Designing a nanobody against a Kribbella DUF5335 protein

The target is a DUF5335 family protein from Kribbella sp., or possibly one domain of it. The binding site spans a helix, several strands and nearby loops.

Target sequence: MITTTTITEIEPDDWQAELDRLTWQHEGDYVTIEVVGASLGDQVEVDRLPFAYVTYDHKADTALIVVGGTTARLPVALRHLITRPVKVVIDQEADSLLITDSDDTTTVVRFYRGE

Starting nanobody: QVQLVESGGGLVQAGGSLRLSCTASGYIDLILKMAWYRQAPGKERELVAAILKGGGAKYADSVKGRFTISRDNTKNTVSLQMDSLKPEDTAVYYCNARILYFGTDRIEDFWGQGTQVTVSS

This is the structural model for those sequences.
């Protein structure tokens, strides 16, 4: 029996390496970013714009998602900062990255092939 | 305003090794990626290897298994260990850094002046 897990919670020690892997994996893709919180509901912050970078900085305890900044259509980068993340999940079936912060706000990054 | 200074190039026999190093200095907010490119005479500049902040690396097929890129984020330094060198590796090697600036929200690429690597047969 082969069991395939499509949803993976990443250990904190692996966040930097796994987010680097996602950055290379999704080079040239587009993203939608939605922010979901207990009091906020679902807020779309980025709607299918060019993906540039995702990383975790353990010294600052901050995850960073960068959109645009390298194309003529979006020459200014948009930065989405997540302070004090507590949970990072990769959902392979949904092609998405979920990052929950200490305030129980979840940022959902969904990747789309460019076309 | 940002300077990339390369070192470590030179002349080496086929099968030999060289280690390139590059240090970024100046006004630097966040270095997203550091990379080595190379350009042989009459050819276009090509990616050799790139490395992200977390250490995730990517290599051209022609150098996989022979070259190793590494990065020291505290010194803003990238290195390229080149083993099993071939005459086809002869080129000018350029350091590149892709930097995000928080004040302007712009991503800019910076390049070194290049260092010559010559591999004799």
């Amino acid at each position: 029996m082969i069991t395939t897990t499509t949803i993976t919670e990443i250990e904190p020690d692996d966040w930097q390496a796994e987010l680097d892997r996602l950055t290379w994996q999704h080079e040239g893709d587009y993203v939608t970013i939605e922010v979901v919180g207990a009091s906020l509901g679902d807020q779309v912050e980025v709607d299918r714009l060019p993906f540039a970078y995702v990383t975790y900085d353990h010294k600052a305890d901050t995850a960073l998602i960068v959109v645009g900044g390298t194309t003529a259509r979006l020459p200014v980068a948009l930065r989405h900062l997540i302070t004090r993340p507590v949970k990072v999940v990769i959902d392979q079936e949904a092609d998405s990255l979920l990052i929950t912060d200490s305030d129980d706000t979840t940022t959902v990054v969904r990747f789309y092939r460019g076309e | 305003q940002v300077q990339l200074v390369e070192s470590g190039g030179g002349l080496v026999q086929a099968g030999g090794s060289l280690r390139l190093s590059c240090t970024a200095s100046g006004y630097i907010d966040l270095i997203l990626k550091m990379a080595w490119y190379r350009q042989a005479p009459g050819k276009e500049r090509e990616l050799v290897a790139a490395i992200l902040k977390g250490g995730g690396a990517k290599y051209a097929d022609s150098v996989k298994g022979r070259f190793t890129i590494s990065r020291d984020n505290t010194k803003n330094t990238v290195s390229l260990q080149m083993d099993s060198l071939k005459p086809e590796d002869t080129a000018v090697y350029y350091c590149n850094a892709r930097i995000l600036y928080f004040g302007t929200d712009r991503i800019e690429d910076f390049w070194g002046q290049g260092t010559q690597v010559t591999v004799s047969s």

None of these nanobodies has been made or assayed, so every structure and binding effect is a prediction. Residues are numbered sequentially along each chain, without an antibody numbering scheme. Each mutant is built on, and compared with, the best design so far, called the incumbent.

1. What does G56V do in CDR2, where Gly56 makes backbone hydrogen bonds to target Asp20 and Trp24? Prediction: Affinity increases, and this mutant becomes the incumbent. Valine keeps both bonds and packs against the target helix at Ala17, Asp20 and Arg21. The added surface probably outweighs a lost salt bridge between binder Lys53 and target Asp57.

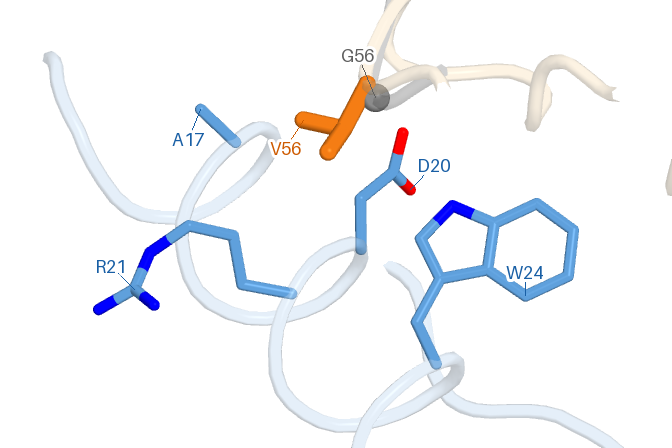
G56V beside target Ala17, Asp20, Arg21 and Trp24, with the old side chain gray, the new one orange and target residues blue. Only one of the repeated predictions is pictured each time, with dashes for its possible hydrogen bonds; a bond that most other predictions lack is treated as absent in the text.

2. In CDR1, Leu32 packs against target Tyr53 and hydrogen-bonds to it through the backbone. How does L32Y fare? Prediction: Computed binding goes down. Tyrosine keeps the packing but loses the hydrogen bond, and its rigid ring may fit less well than an aliphatic chain.

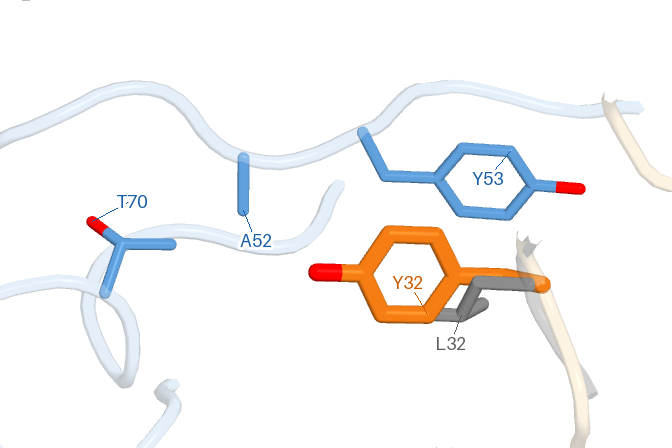
L32Y with target Ala52, Tyr53 and Thr70.

3. What follows from L32I/K53R/I107S? Leu32 and CDR2's Lys53 make backbone hydrogen bonds to target Tyr53, while CDR3's Ile107 rests on target Gly69 and Ala77. Prediction: The calculation strongly disfavors this mutant. Both bonds disappear, although isoleucine still packs on Tyr53. Arginine only grazes target Gln16 and Asp20, and serine hardly reaches Gly69. Lost packing is a plausible cause, but no mutation is isolated.

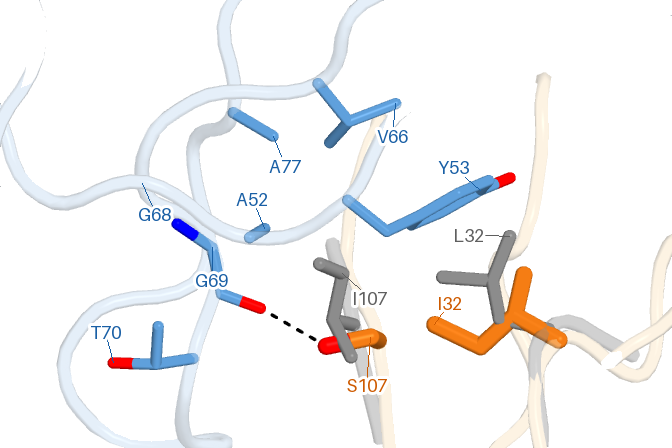
I107S and L32I near target Tyr53, Gly69 and Ala77.

4. Binder Ala50 touches target Trp24, Val56 lies on the helix, and Ile107 contacts target Gly69 and Ala77. What is the effect of A50L/V56E/I107L? Prediction: Binding is greatly reduced, and no reliable complex emerges. Leucine might crowd Trp24, or glutamate might repel Asp20, but without a pose these are guesses.

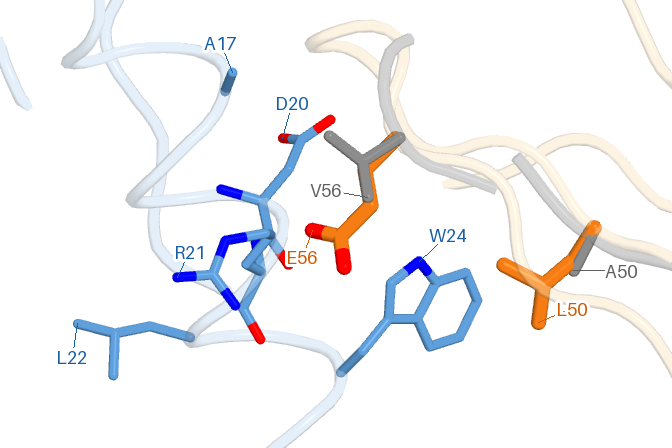
V56E and A50L laid onto the incumbent's pose, near target Asp20, Arg21 and Trp24.

5. CDR3's Leu100 packs against target Val66 and Arg79. What happens with L100N? Prediction: Affinity decreases. Asparagine hydrogen-bonds to Arg79 but gives up the packing. Covering valine and the hydrocarbon stretch of arginine seems to be worth more than this polar bond.

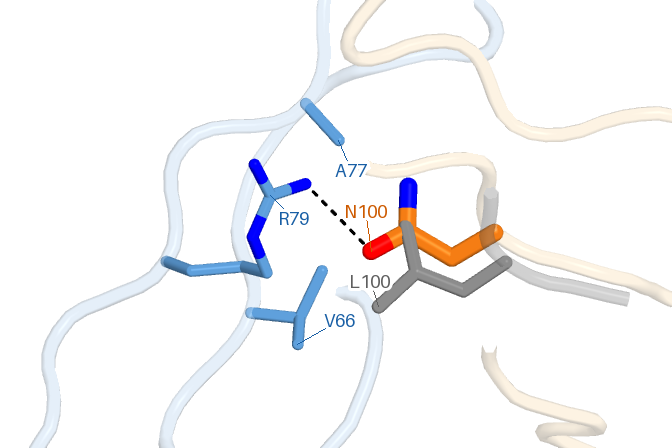
L100N with target Val66, Ala77 and Arg79.

6. How does L32W/I107Y/E108M compare? Leu32 contacts target Tyr53, Ile107 contacts target Gly69 and Ala77, and CDR3's Glu108 has no stable partner. Prediction: Computed binding goes down sharply. Tryptophan packs on Tyr53 without the backbone bond, tyrosine keeps only Gly69, and methionine finds no partner. Binder Lys33 and Leu52 also lose packing on target Trp24 and Tyr53, respectively, suggesting that the large rings together unsettle the interface.

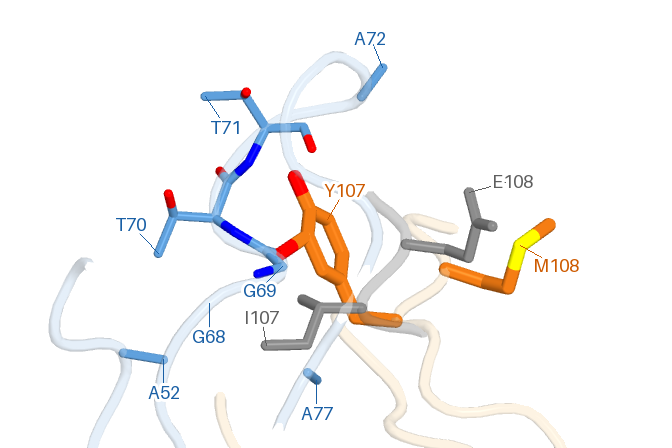
I107Y and E108M near target Gly69, Thr70 and Ala77.

7. What does L100F do where leucine covers target Val66 and Arg79? Prediction: Binding is essentially unchanged, and the incumbent stays. Phenylalanine keeps both contacts and reaches target Ala77, while binder Asp105 stops packing there. This position appears to accept either hydrophobic shape.

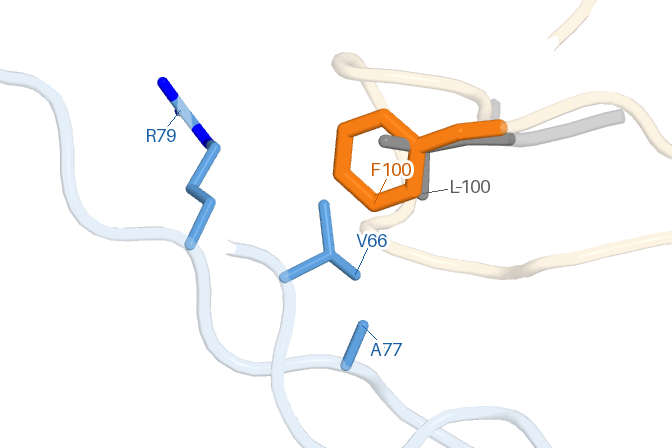
L100F with target Val66, Ala77 and Arg79.

8. In CDR2, the backbone of Gly55 hydrogen-bonds to target Asp20. How does G55N fare? Prediction: Affinity stays about level, so the mutation is not kept. The bond survives, and binder Lys53 regains its salt bridge to target Asp57. A contact made by the backbone can plausibly tolerate this change of side chain.

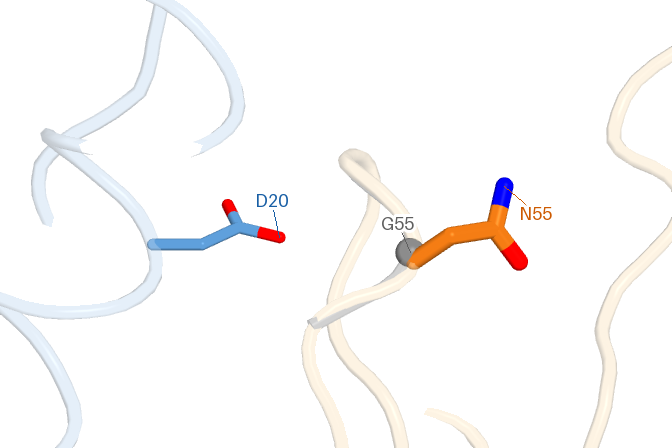
G55N beside target Asp20.

9. Binder Leu52 nestles among target Asp20, Thr23, Trp24 and Tyr53, while Ala57 brushes target Trp24 and Arg98 brushes target Thr70. What comes of L52F/A57Y/R98S? Prediction: Binding is far weaker, with no dependable pose. Phenylalanine may overfill leucine's niche, though either of the other mutations could be responsible.

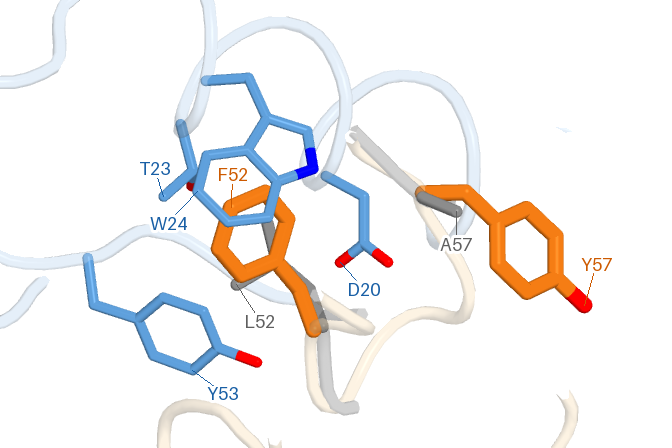
L52F and A57Y laid onto the incumbent's pose, near target Asp20, Thr23, Trp24 and Tyr53.

10. What is the effect of L32M/K53L/I107L? Leu32 and Lys53 make backbone hydrogen bonds to target Tyr53, and Ile107 packs on target Gly69 and Ala77. Prediction: The calculation favors this mutant, which becomes the incumbent. Both bonds are lost, but Met32 still packs on Tyr53, Leu53 meets target Thr55, and Leu107 adds Tyr53 to its contacts. Broader nonpolar coverage of the strands may explain the gain, which belongs to the three mutations jointly.

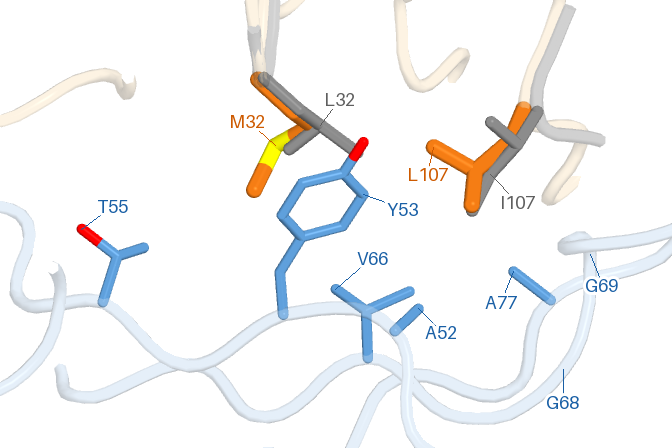
I107L and L32M near target Tyr53, Thr55, Gly69 and Ala77.

11. In CDR3, Thr104 skims target Val76, Asp105 pairs backbones with target Ala77 and forms a salt bridge with Arg79, and Leu107 contacts target Tyr53, Gly69 and Ala77. How does T104A/D105N/L107G compare? Prediction: Affinity decreases steeply. Alanine has no stable contact, asparagine and glycine touch only lightly, and binder Leu100 leaves Arg79. A new hydrogen bond from binder Arg98 to Gly69's backbone apparently cannot offset the combined loss of charge pairing and packing.

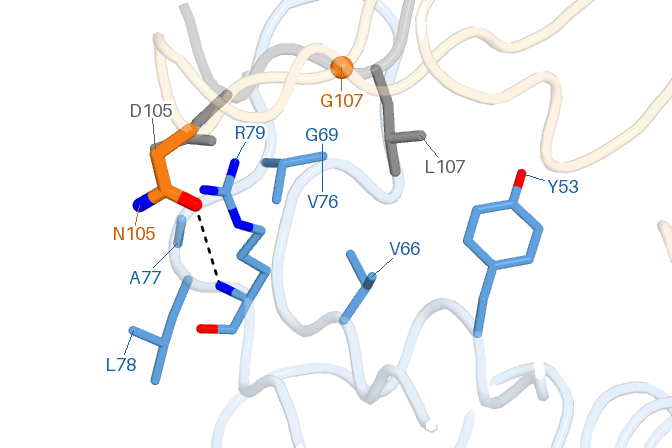
L107G and D105N near target Tyr53, Val76, Ala77 and Arg79.

12. Val56 now packs on target Ala17, Asp20, Arg21 and Trp24. What happens with V56G? Prediction: Binding is weaker. Glycine retains the backbone bonds to Asp20 and Trp24 but none of the packing, which supports the idea that valine's side chain itself contributes.

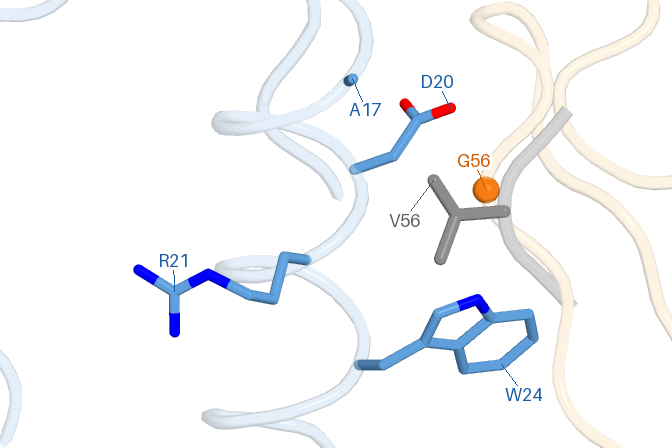
V56G with target Ala17, Asp20, Arg21 and Trp24.

13. CDR2's Gly54 makes a backbone hydrogen bond to target Asp20. What does G54N do? Prediction: The mutation is heavily disfavored, and the complex cannot be modelled with confidence. Unlike position 55, this spot may lack room for a side chain or need a backbone shape that suits glycine.

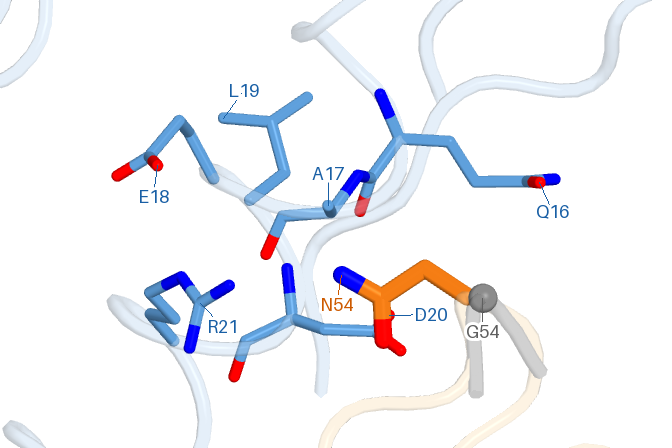
G54N laid onto the incumbent's pose, beside target residues Gln16 through Arg21.

14. Leu107 spans target Tyr53, Gly69 and Ala77. How does L107A fare? Prediction: Computed binding goes down. Alanine only brushes target Pro75 and Ala77, and binder Arg98 loses its packing on Tyr53. A methyl group is probably too short to bridge this patch.

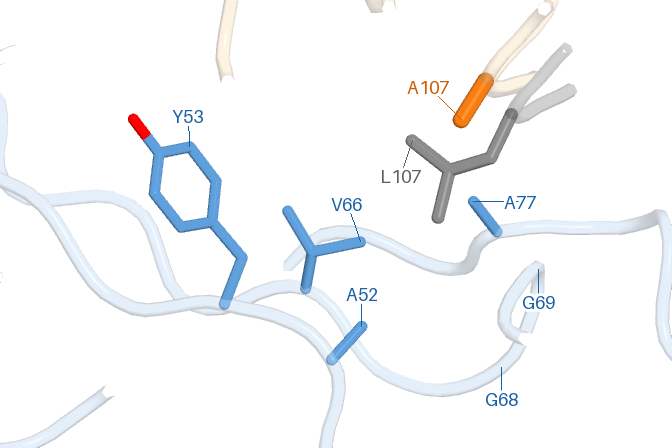
L107A with target Tyr53, Gly69 and Ala77.

15. What follows from I28V/V56S/L107I? CDR1's Ile28 has no lasting contact, Val56 covers the target helix, and Leu107 touches target Tyr53, Gly69 and Ala77. Prediction: Binding is much reduced. Val28 remains unengaged. Serine adds a hydrogen bond to target Trp24 but packs only on Asp20, and isoleucine misses Tyr53. Binder positions 32 and 53 regain their backbone bonds to Tyr53, so across this set of mutations, packing seems to matter more than extra hydrogen bonds.

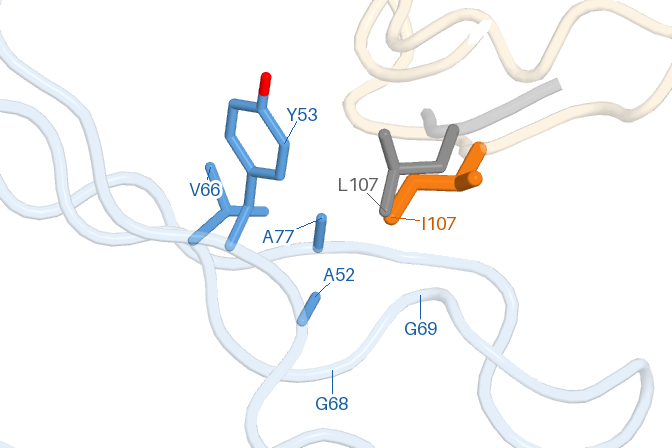
L107I with target Tyr53, Gly69 and Ala77.

16. Met32 rests against target Tyr53. What is the effect of M32W? Prediction: Affinity decreases. Tryptophan still touches Tyr53, but binder Leu52, Arg98 and Leu107 all stop packing on it. The bulky ring likely keeps these neighbors from their shared partner.

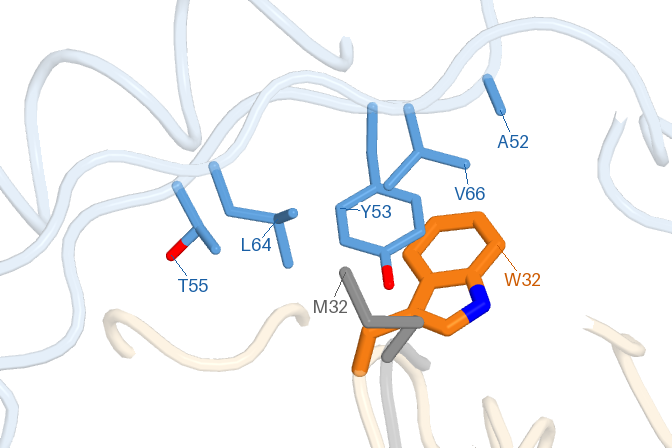
M32W with target Tyr53, Thr55, Leu64 and Val66.

The best design overall is mutant 10, carrying L32M/K53L/G56V/I107L. Its predicted binding is far stronger than that of the starting nanobody, and its interface is modelled with confidence.

Final nanobody: QVQLVESGGGLVQAGGSLRLSCTASGYIDLIMKMAWYRQAPGKERELVAAILLGGVAKYADSVKGRFTISRDNTKNTVSLQMDSLKPEDTAVYYCNARILYFGTDRLEDFWGQGTQVTVSS

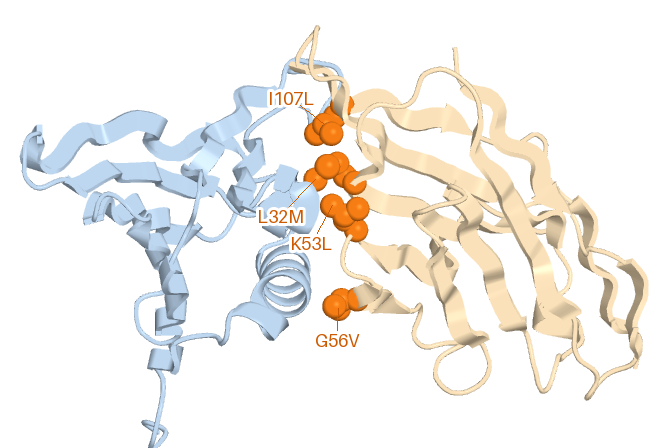
The final complex, with the target pale blue, the binder pale orange and side chains that differ from the start as orange spheres.

On the target helix, the predictions favor a close-fitting CDR2. Binder Gly54, Gly55 and Val56 make backbone bonds to target Asp20, with glycine preferred at 54, asparagine tolerated at 55 and valine adding packing at 56. Binder Lys33, Ala50, Leu52 and Lys58 surround target Trp24, and Lys58 also pairs with target Glu27.

On the strands, the predictions favor aliphatic side chains. Binder Met32, Leu52 and Leu107 share target Tyr53 with binder Arg98, while binder Leu53 covers target Thr55. Target Arg79 is met by a hydrophobic leucine or phenylalanine at binder position 100, by Phe102 and by the negative charge of Asp105, although the last two are never varied alone.

The calculations argue against aromatic rings at binder position 32, asparagine at 54 or 100, and shrinking the side chain at 56 or 107. At this site, they generally favor keeping well-fitted nonpolar packing over trading it for another hydrogen bond.